# A minibinder against a DeoR-family regulator

A lone phenylalanine stood out in this largely helical site on a DeoR-family transcriptional regulator from Lactobacillales. No binding was measured: all structures and outcomes here were computed predictions.

The target, possibly one domain of the protein: MLKSERKQVILEELKQHKIVSLEKLVGLLDTSESTVRRDLDELESENKLRRVHGGAELPHSLQEEETIQEKSVKNLQEKKLIAQRASSLIKEKDVIFVDAGSTTAFLIKELERKDITVVTNSIHHAVQLVDKQIPTVIIGGGVKMTTDASIGGVALNQINQLHFDRAFIGMNGVDEGYFTTPDMEEGAVKRAILENAKQTYVLADSSKLGQSCFAKVAPIKRAIVITSKDHELLSAIKEKTEVIEV

The starting 92-residue binder: SDNLTPAEAYIKWMKLLAELVELGKGISDPENKAKFDEKLAELFALIEKNFPDYAKEARSIQAKMKKAKSGNPLYEVILLELVELAEKVKAQ

Folding the sequences together gives this model.
């Protein structure tokens, strides 16, 4: 077996098991212990593994990078599933609010029906909805540059003069007591939407569960939470509100 | 210079996607935006070279990304289209 082939086998074994014994590698590679030790030393000098007593492990930074990468793609897929479920809750001729955010952007992508009216404070959502020829109402006012969402007194006054059959809002934190978000002005908009909707759904992927942010939007009892299944906090949240698991 | 097998190209595709998702979260930072654009160009070049049967669909997705402005929440929706395209490639 070539040195390059041995090194690849070692790295693949580490990728799969995170840590590997010297004894296992000697057996797997069918070569001398001294040969394996030299291969491990070379890979460590290349920062591809860390030597440990009797073997090797993935470096902490590589382990953390792979975990982050796995979670990043999984969270995208969660947002799609959450949005698909939310879309199924919309009824004929509904007037719905869809707030700004990446999770609600997946909901906008799912929408194809034209028998509804969509109200939004998001410049990006409004453009997508108009392009799809879906009846749209845009909430005006001051625009937050980082989210391109309308906030402030003008936006609040418009929202407070309207009623919505259903509202679909994103959230940065869902703890055992409150829906929360970092920005007080965005929090005020989310609260106003919730206060003027007959039914509110909070769209939150698993990374938002157990997070608490500076601004309290509302008690969690005020909305149905749409989120992924199998999170440890779901039982506690279900004691206080309805949870739709996707 | 480097001729990847289809399996190696697929693995690189998924690695580039994960990096793009993370960079997209901080896309308002010009340094992250520059890295994002570089990685995105690398991904589309990879697809064109290694998966020509999917190149037309990839170019359509690329056009959507060029229309999206910095900080646009549609970045994640468009990145998921690239994940879904990769799944079509894997199924072959």
């Amino acid at each position: 077996m070539l040195k390059s082939e041995r090194k690849q086998v070692i790295l693949e074994e580490l990728k799969q098991h995170k840590i590997v014994s010297l004894e296992k590698l000697v057996g797997l590679l069918d070569t001398s212990e001294s040969t394996v030790r030299r291969d491990l030393d070379e890979l460590e000098s290349e920062n591809k593994l860390r030597r440990v007593h009797g073997g090797a492990e993935l470096p902490h930074s590589l382990q953390e990078e792979e975990t982050i990468q796995e979670k990043s793609v999984k969270n995208l897929q969660e947002k799609k599933l959450i949005a698909q479920r939310a879309s199924s809750l919309i009824k004929e001729k509904d007037v719905i609010f869809v707030d700004a955010g990446s999770t609600t952007a997946f909901l906008i992508k799912e929408l194809e029906r034209k028998d509804i009216t969509v109200v939004t404070n998001s410049i990006h959502h409004a453009v997508q909805l108009v392009d799809k020829q879906i009846p749209t109402v845009i909430i005006g006012g001051g625009v937050k540059m980082t989210t391109d969402a309308s906030i402030g007194g003008v936006a609040l006054n418009q929202i407070n003069q309207l009623h919505f059959d259903r509202a679909f809002i994103g959230m940065n934190g869902v703890d055992e007591g409150y829906f929360t978000t970092p920005d007080m002005e965005e929090g005020a908009v989310k609260r106003a939407i919730l206060e003027n909707a007959k039914q509110t759904y909070v769209l939150a992927d698993s990374s938002k569960l157990g997070q608490s942010c500076f601004a309290k939007v509302a008690p969690i009892k005020r909305a149905i939470v749409i989120t992924s299944k199998d999170h440890e906090l779901l039982s506690a949240i279900k004691e206080k509100t309805e949870v739709i698991e996707v | 210079s480097d001729n990847l097998t289809p399996a190696e190209a697929y693995i690189k595709w998924m690695k580039l996607l994960a990096e793009l998702v993370e960079l997209g979260k901080g896309i308002s930072d010009p340094e992250n935006k520059a890295k994002f654009d570089e990685k995105l160009a690398e991904l589309f070049a990879l697809i064109e070279k290694n998966f020509p049967d999917y190149a037309k669909e990839a170019r359509s997705i690329q056009a959507k990304m060029k229309k999206a402005k910095s900080g646009n929440p549609l970045y994640e929706v468009i990145l998921l289209e690239l994940v879904e395209l990769a799944e079509k490639v894997k199924a072959q």

The binder's helix 4 lay across that residue, target Phe106, while helix 1 met target Gln69 and Ser72. Every swap was made in the binder, on the best design so far, called the baseline.

## Helix 4 and the Phe106 face

Following K25R, G71V and V77A, predicted binding was reduced. Binder Val77 had packed against target Ala105, Phe106 and Lys109, and the shorter alanine lost Ala105, probably leaving that patch underfilled. Binder position 25 made no steady contact, and 71 only grazed the target.

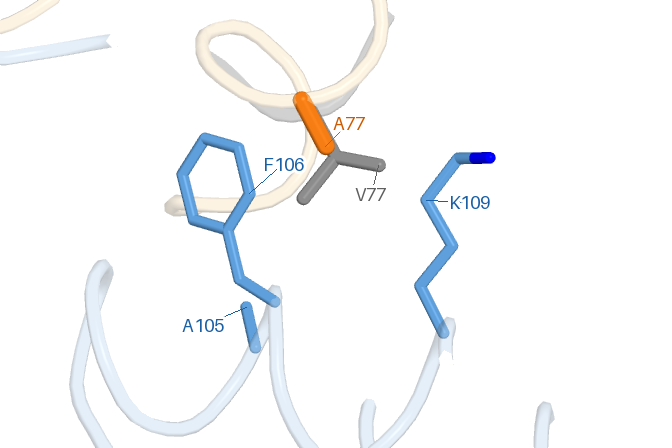
V77A beside target Ala105, Phe106 and Lys109, with the old side chain gray, the new one orange and target residues blue. Only one of the repeated predictions is pictured each time, with dashes for its possible hydrogen bonds; the description keeps to bonds found in a majority of the models.

The K15L, N72L, L80M and V83F mutant was judged an impaired binder in the prediction. Binder Met80 and Phe83 kept their predecessors' partners, but Leu72, in the loop, gave up target His124, and Leu15 lost a faint contact with target Gln69. The pose shifted, gaining a salt bridge to target Asp131 but losing the hydrogen bond to target Gln77. No single cause emerged.

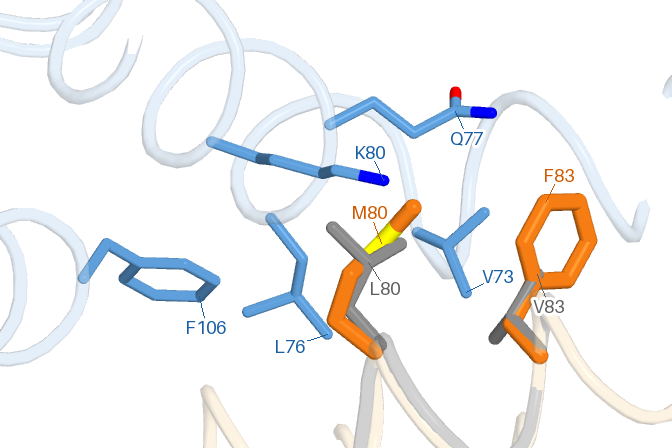
L80M and V83F near target Val73, Leu76, Gln77, Lys80 and Phe106, with the old binder laid onto the new pose.

The predicted affinity conferred by K15F, E76A, V77I and L80H trailed the baseline's. Binder Glu76 had formed a salt bridge with target Lys79 and a hydrogen bond with target Ser102. Alanine could make neither, a likely cost. Binder Ile77 and His80 kept the old contacts, Phe15 packed against target Glu66 and Gln69, and the pose shifted.

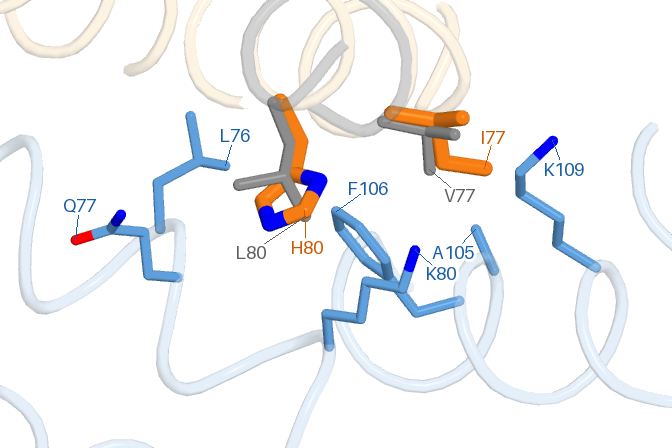
L80H and V77I near target Leu76, Phe106 and Lys109, with the old binder laid onto the new pose.

## The loop and the His124 patch

Following E8Q, N72D and L74F, predicted binding was enhanced, and this mutant became the baseline. Binder Leu74 had packed only against target Gln128, whereas phenylalanine also reached target Ala105, Ile108, His124 and His125. The broad ring plausibly covered surface that leucine had left open, though it was not tested alone. Binder Asp72 stayed against target His124, and Gln8 made no steady contact.

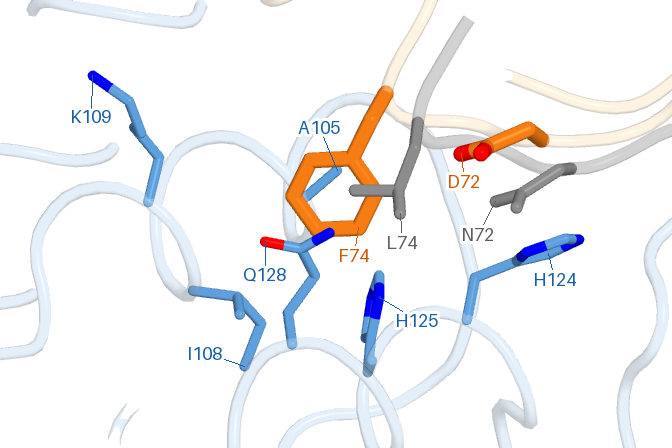
L74F and N72D among target Ala105, Ile108, His124, His125 and Gln128.

For V21I, E22R and V77R, the computed verdict was a greatly impaired binder. Binder Arg77 lost target Ala105 and brought a positive charge close to target Lys109, where repulsion was likely. Binder Arg22 dropped the glutamate's hydrogen bond to target Ser72. Wider packing by binder Ile21, onto target Val73 and Leu76, did not rescue the mutant.

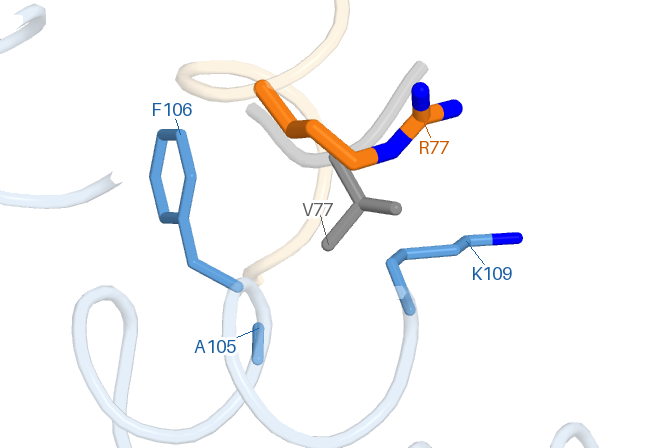
V77R beside target Ala105, Phe106 and Lys109.

With M14L, E22L, D72L and P73M, predicted affinity fell far behind the baseline's. Binder Pro73, at the start of helix 4, had nestled against target Ser102, Ala105 and His124; flexible methionine kept only Ser102. Binder Leu72 left target His124 for Asp148, so that corner seemed to loosen. Binder Leu22 could not hydrogen-bond to target Ser72, and Leu14 lost a faint contact with target Val73.

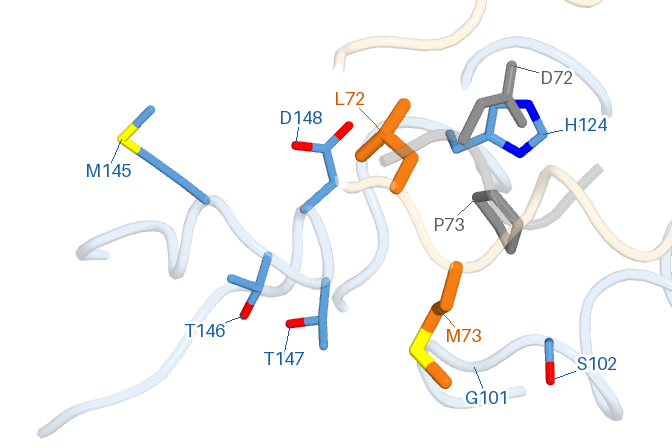
P73M and D72L near target Gly101, Ser102, His124 and Asp148.

Following S1K, A18S, E22S and P73Q, predicted binding was sharply reduced. Binder Gln73 hydrogen-bonded to the backbone of target Thr147 but left Ala105 and His124, and the binder's neighbouring Asp72 and Phe74 also lost packing. Proline's rigid ring may have been positioning that whole stretch. Binder Ser22 lost target Ser72, Ser18 stayed on target Gln69, and Lys1 made no steady contact.

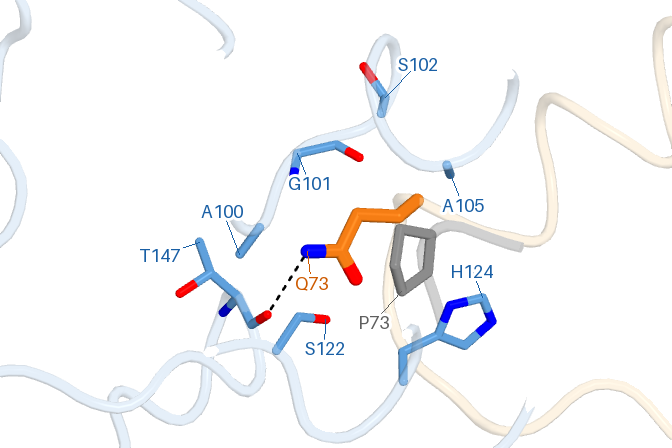
P73Q near target Gly101, Ser102, Ala105, His124 and Thr147.

## Helix 1 and the edges of the site

The I11D, M14L, A68L and V89A mutant was predicted to be an improved binder and became the baseline. Binder Asp11 replaced a glancing hydrophobic contact with a salt bridge to the target's Lys15, although later models did not retain it. Binder Leu14 only brushed target Val73, as methionine had, and positions 68 and 89 had no steady partners. Binder Glu76 even lost its hydrogen bond to target Ser102, so the contacts explained the gain poorly.

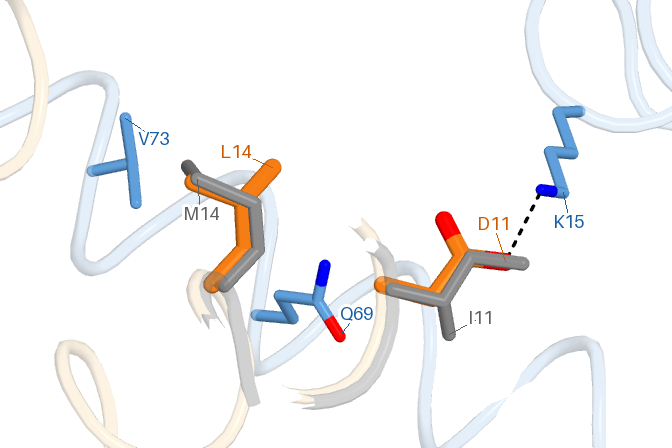
I11D and M14L near target Lys15, Gln69 and Val73, with the old binder laid onto the new pose.

The predicted affinity conferred by K15R, F74K, L79R and E81Y fell far short of the baseline's. The mutant could not be placed on the target with confidence, so no new contacts could be read. Of the replaced binder residues, only Phe74 had packed firmly. Exchanging its ring for a positive charge near target Lys109 was a plausible cause, but unproven.

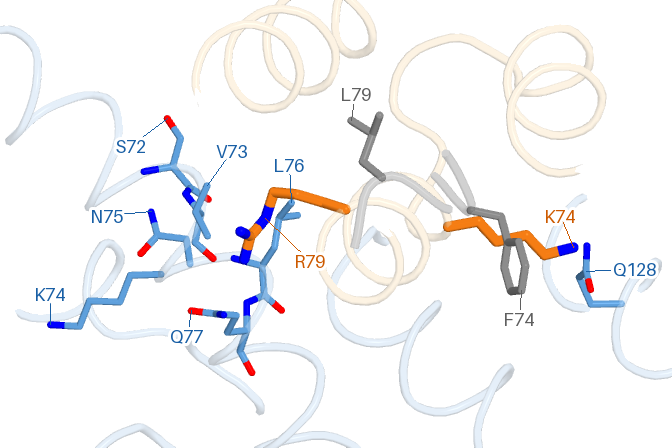
F74K and L79R near target Leu76, Gln77 and Gln128, with the mutant laid onto the earlier design's pose.

Following L17V and A18G, predicted binding was enhanced, and both swaps were carried forward. Binder Val17 packed against target Val73, where leucine had made no steady contact. Binder Ala18 had rested on target Gln69, while glycine only skimmed Gln69, Ser72 and Val73. Smaller side chains may have let helix 1 settle closer, though the two effects were not separated.

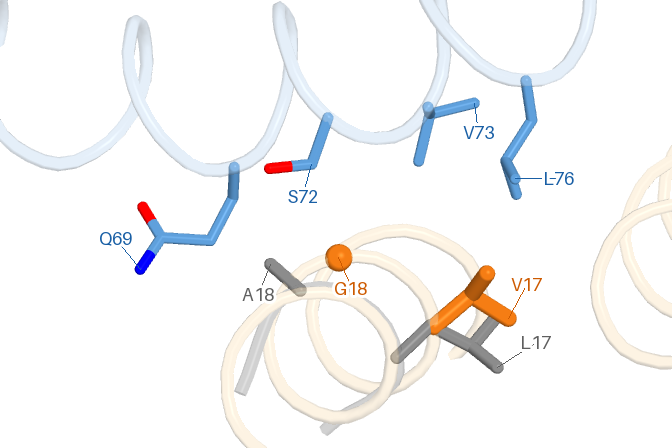
A18G and L17V facing target Gln69, Ser72, Val73 and Leu76.

## Between Ala105 and Gln128

For D72L and F74I, the modelled verdict was an impaired binder. In this baseline, binder Asp72 hydrogen-bonded to target His124; leucine could not, and again moved to target Asp148. Binder Ile74 reached target His124 but gave up the ring's packing on Ala105, Ile108 and Gln128, suggesting that shape mattered beyond hydrophobicity. Polar contacts gained with target Ser102 and Lys109 did not compensate.

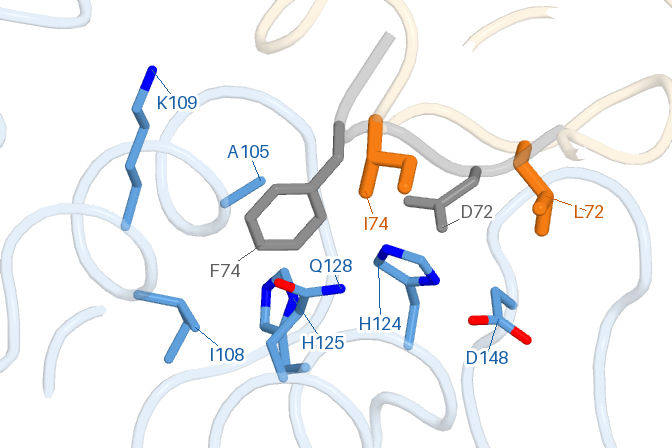
F74I and D72L near target Ala105, Ile108, His124, Gln128 and Asp148.

With Q8S, F74H, E76D and V77F, predicted affinity trailed the baseline's. Binder His74, smaller and more polar than phenylalanine, kept target Ala105 and Gln128 but missed Ile108. Binder Phe77 lost target Ala105, perhaps fitting that spot less well than valine. Binder Asp76 preserved the salt bridge to target Lys79 and hydrogen-bonded to Ser102, making it a less obvious cause. Position 8 still had no steady partner.

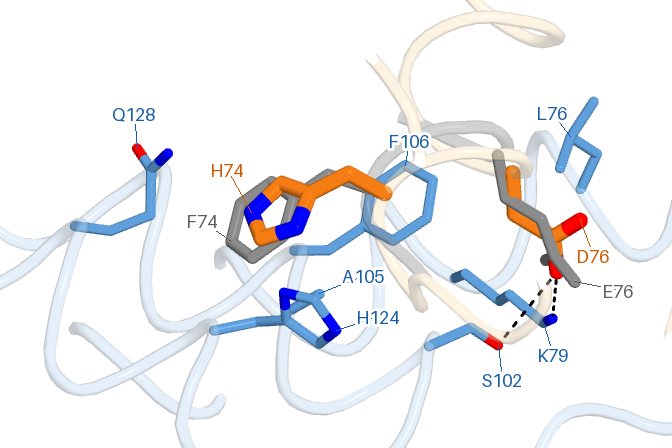
E76D and F74H near target Lys79, Ser102, Ala105, Phe106 and Gln128.

Following D11I, V17L and F74G, predicted binding was reduced. With no side chain, binder Gly74 only grazed target Ala105 and presumably left Ile108 and Gln128 uncovered. Binder Leu17 made fainter contact with target Val73 than valine had, and position 11 had no steady contact before or after.

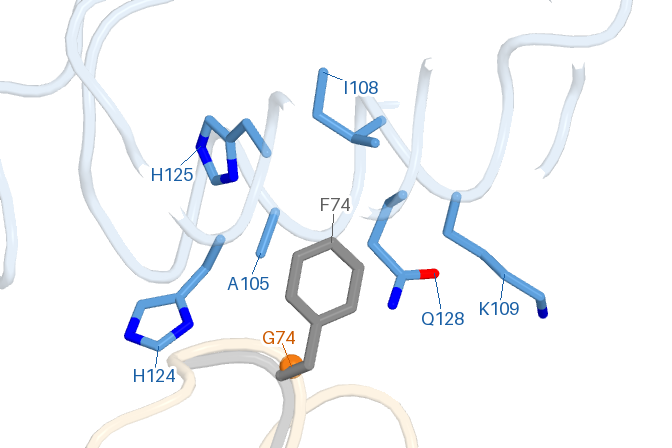
F74G beside target Ala105, Ile108, His124 and Gln128.

## Around Ser72 and Ser102

The A7E, G18D, D72N and V83I mutant was predicted to be a severely impaired binder. Binder Asp18 hydrogen-bonded to target Ser72, including its backbone, yet binder Lys15 and Val17 lost their packing on target Gln69 and Val73. A charged side chain in that tight space may have pushed helix 1 away. Binder Asn72 and Ile83 kept the old contacts, and Glu7 had no steady partner.

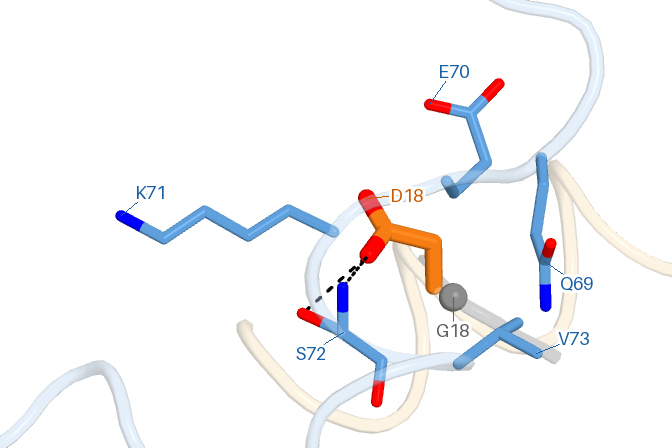
G18D facing target Gln69, Ser72 and Val73.

The predicted affinity conferred by P73V, E76L, V77L and L79V lay far below the baseline's. Binder Val73 kept only target Ser102, losing Gly101, Ala105 and His124. Binder Leu76 forfeited the salt bridge to target Lys79 and packed only faintly. These seemed the likelier costs, since binder Leu77 kept valine's partners and Val79 packed against target Leu76.

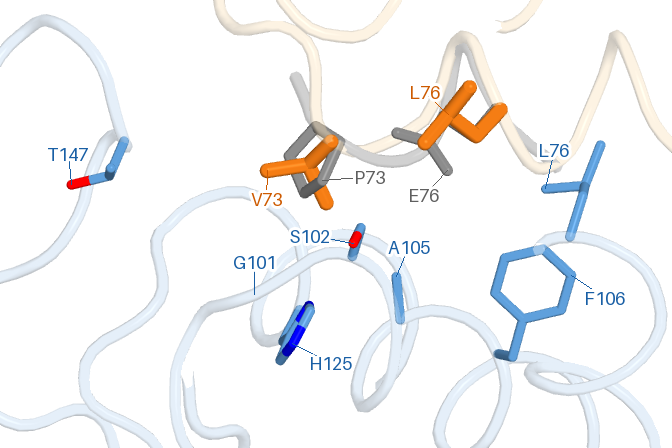
P73V and E76L near target Leu76, Gly101, Ser102, Ala105 and Phe106.

## The whole interface

The best design carried E8Q, I11D, M14L, L17V, A18G, A68L, N72D, L74F and V89A. Its predicted binding was far better than the start's, and its interface was modelled with confidence.

Its sequence: SDNLTPAQAYDKWLKLVGELVELGKGISDPENKAKFDEKLAELFALIEKNFPDYAKEARSIQAKMKKLKSGDPFYEVILLELVELAEKAKAQ

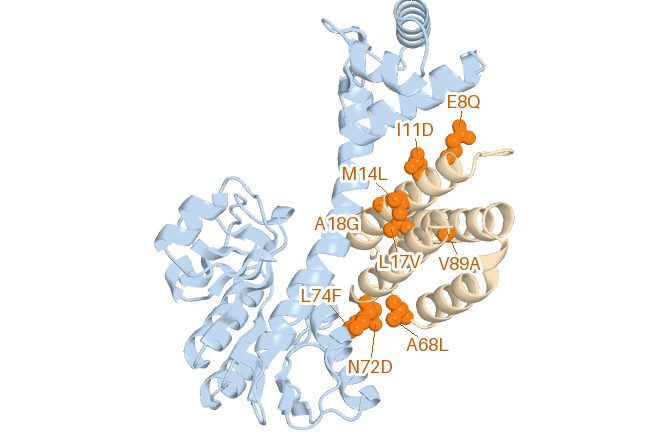
The final complex, with the target pale blue, the binder pale orange and side chains that differ from the start as orange spheres.

The predictions favored a polar residue at binder position 72, aspartate or asparagine, against target His124, followed by rigid Pro73 and by Phe74 spanning target Ala105, Ile108 and Gln128. Further along helix 4, they favored an acid at 76 facing target Lys79 and a compact hydrophobic valine at 77 over target Ala105 and Phe106. Binder Leu80 lay on target Leu76 and Phe106, Val83 met target Val73, and the untested Glu84 paired with target Lys80. On helix 1, the preference was for valine at 17, very little bulk at 18, and Glu22 hydrogen-bonding to target Ser72.

The predictions disfavored mutants that replaced binder Pro73 or Phe74, put leucine at 72, removed the charge at 76, brought a positive charge near target Lys109 or crowded position 18. Because the swaps always came in groups, each of these preferences remained an inference.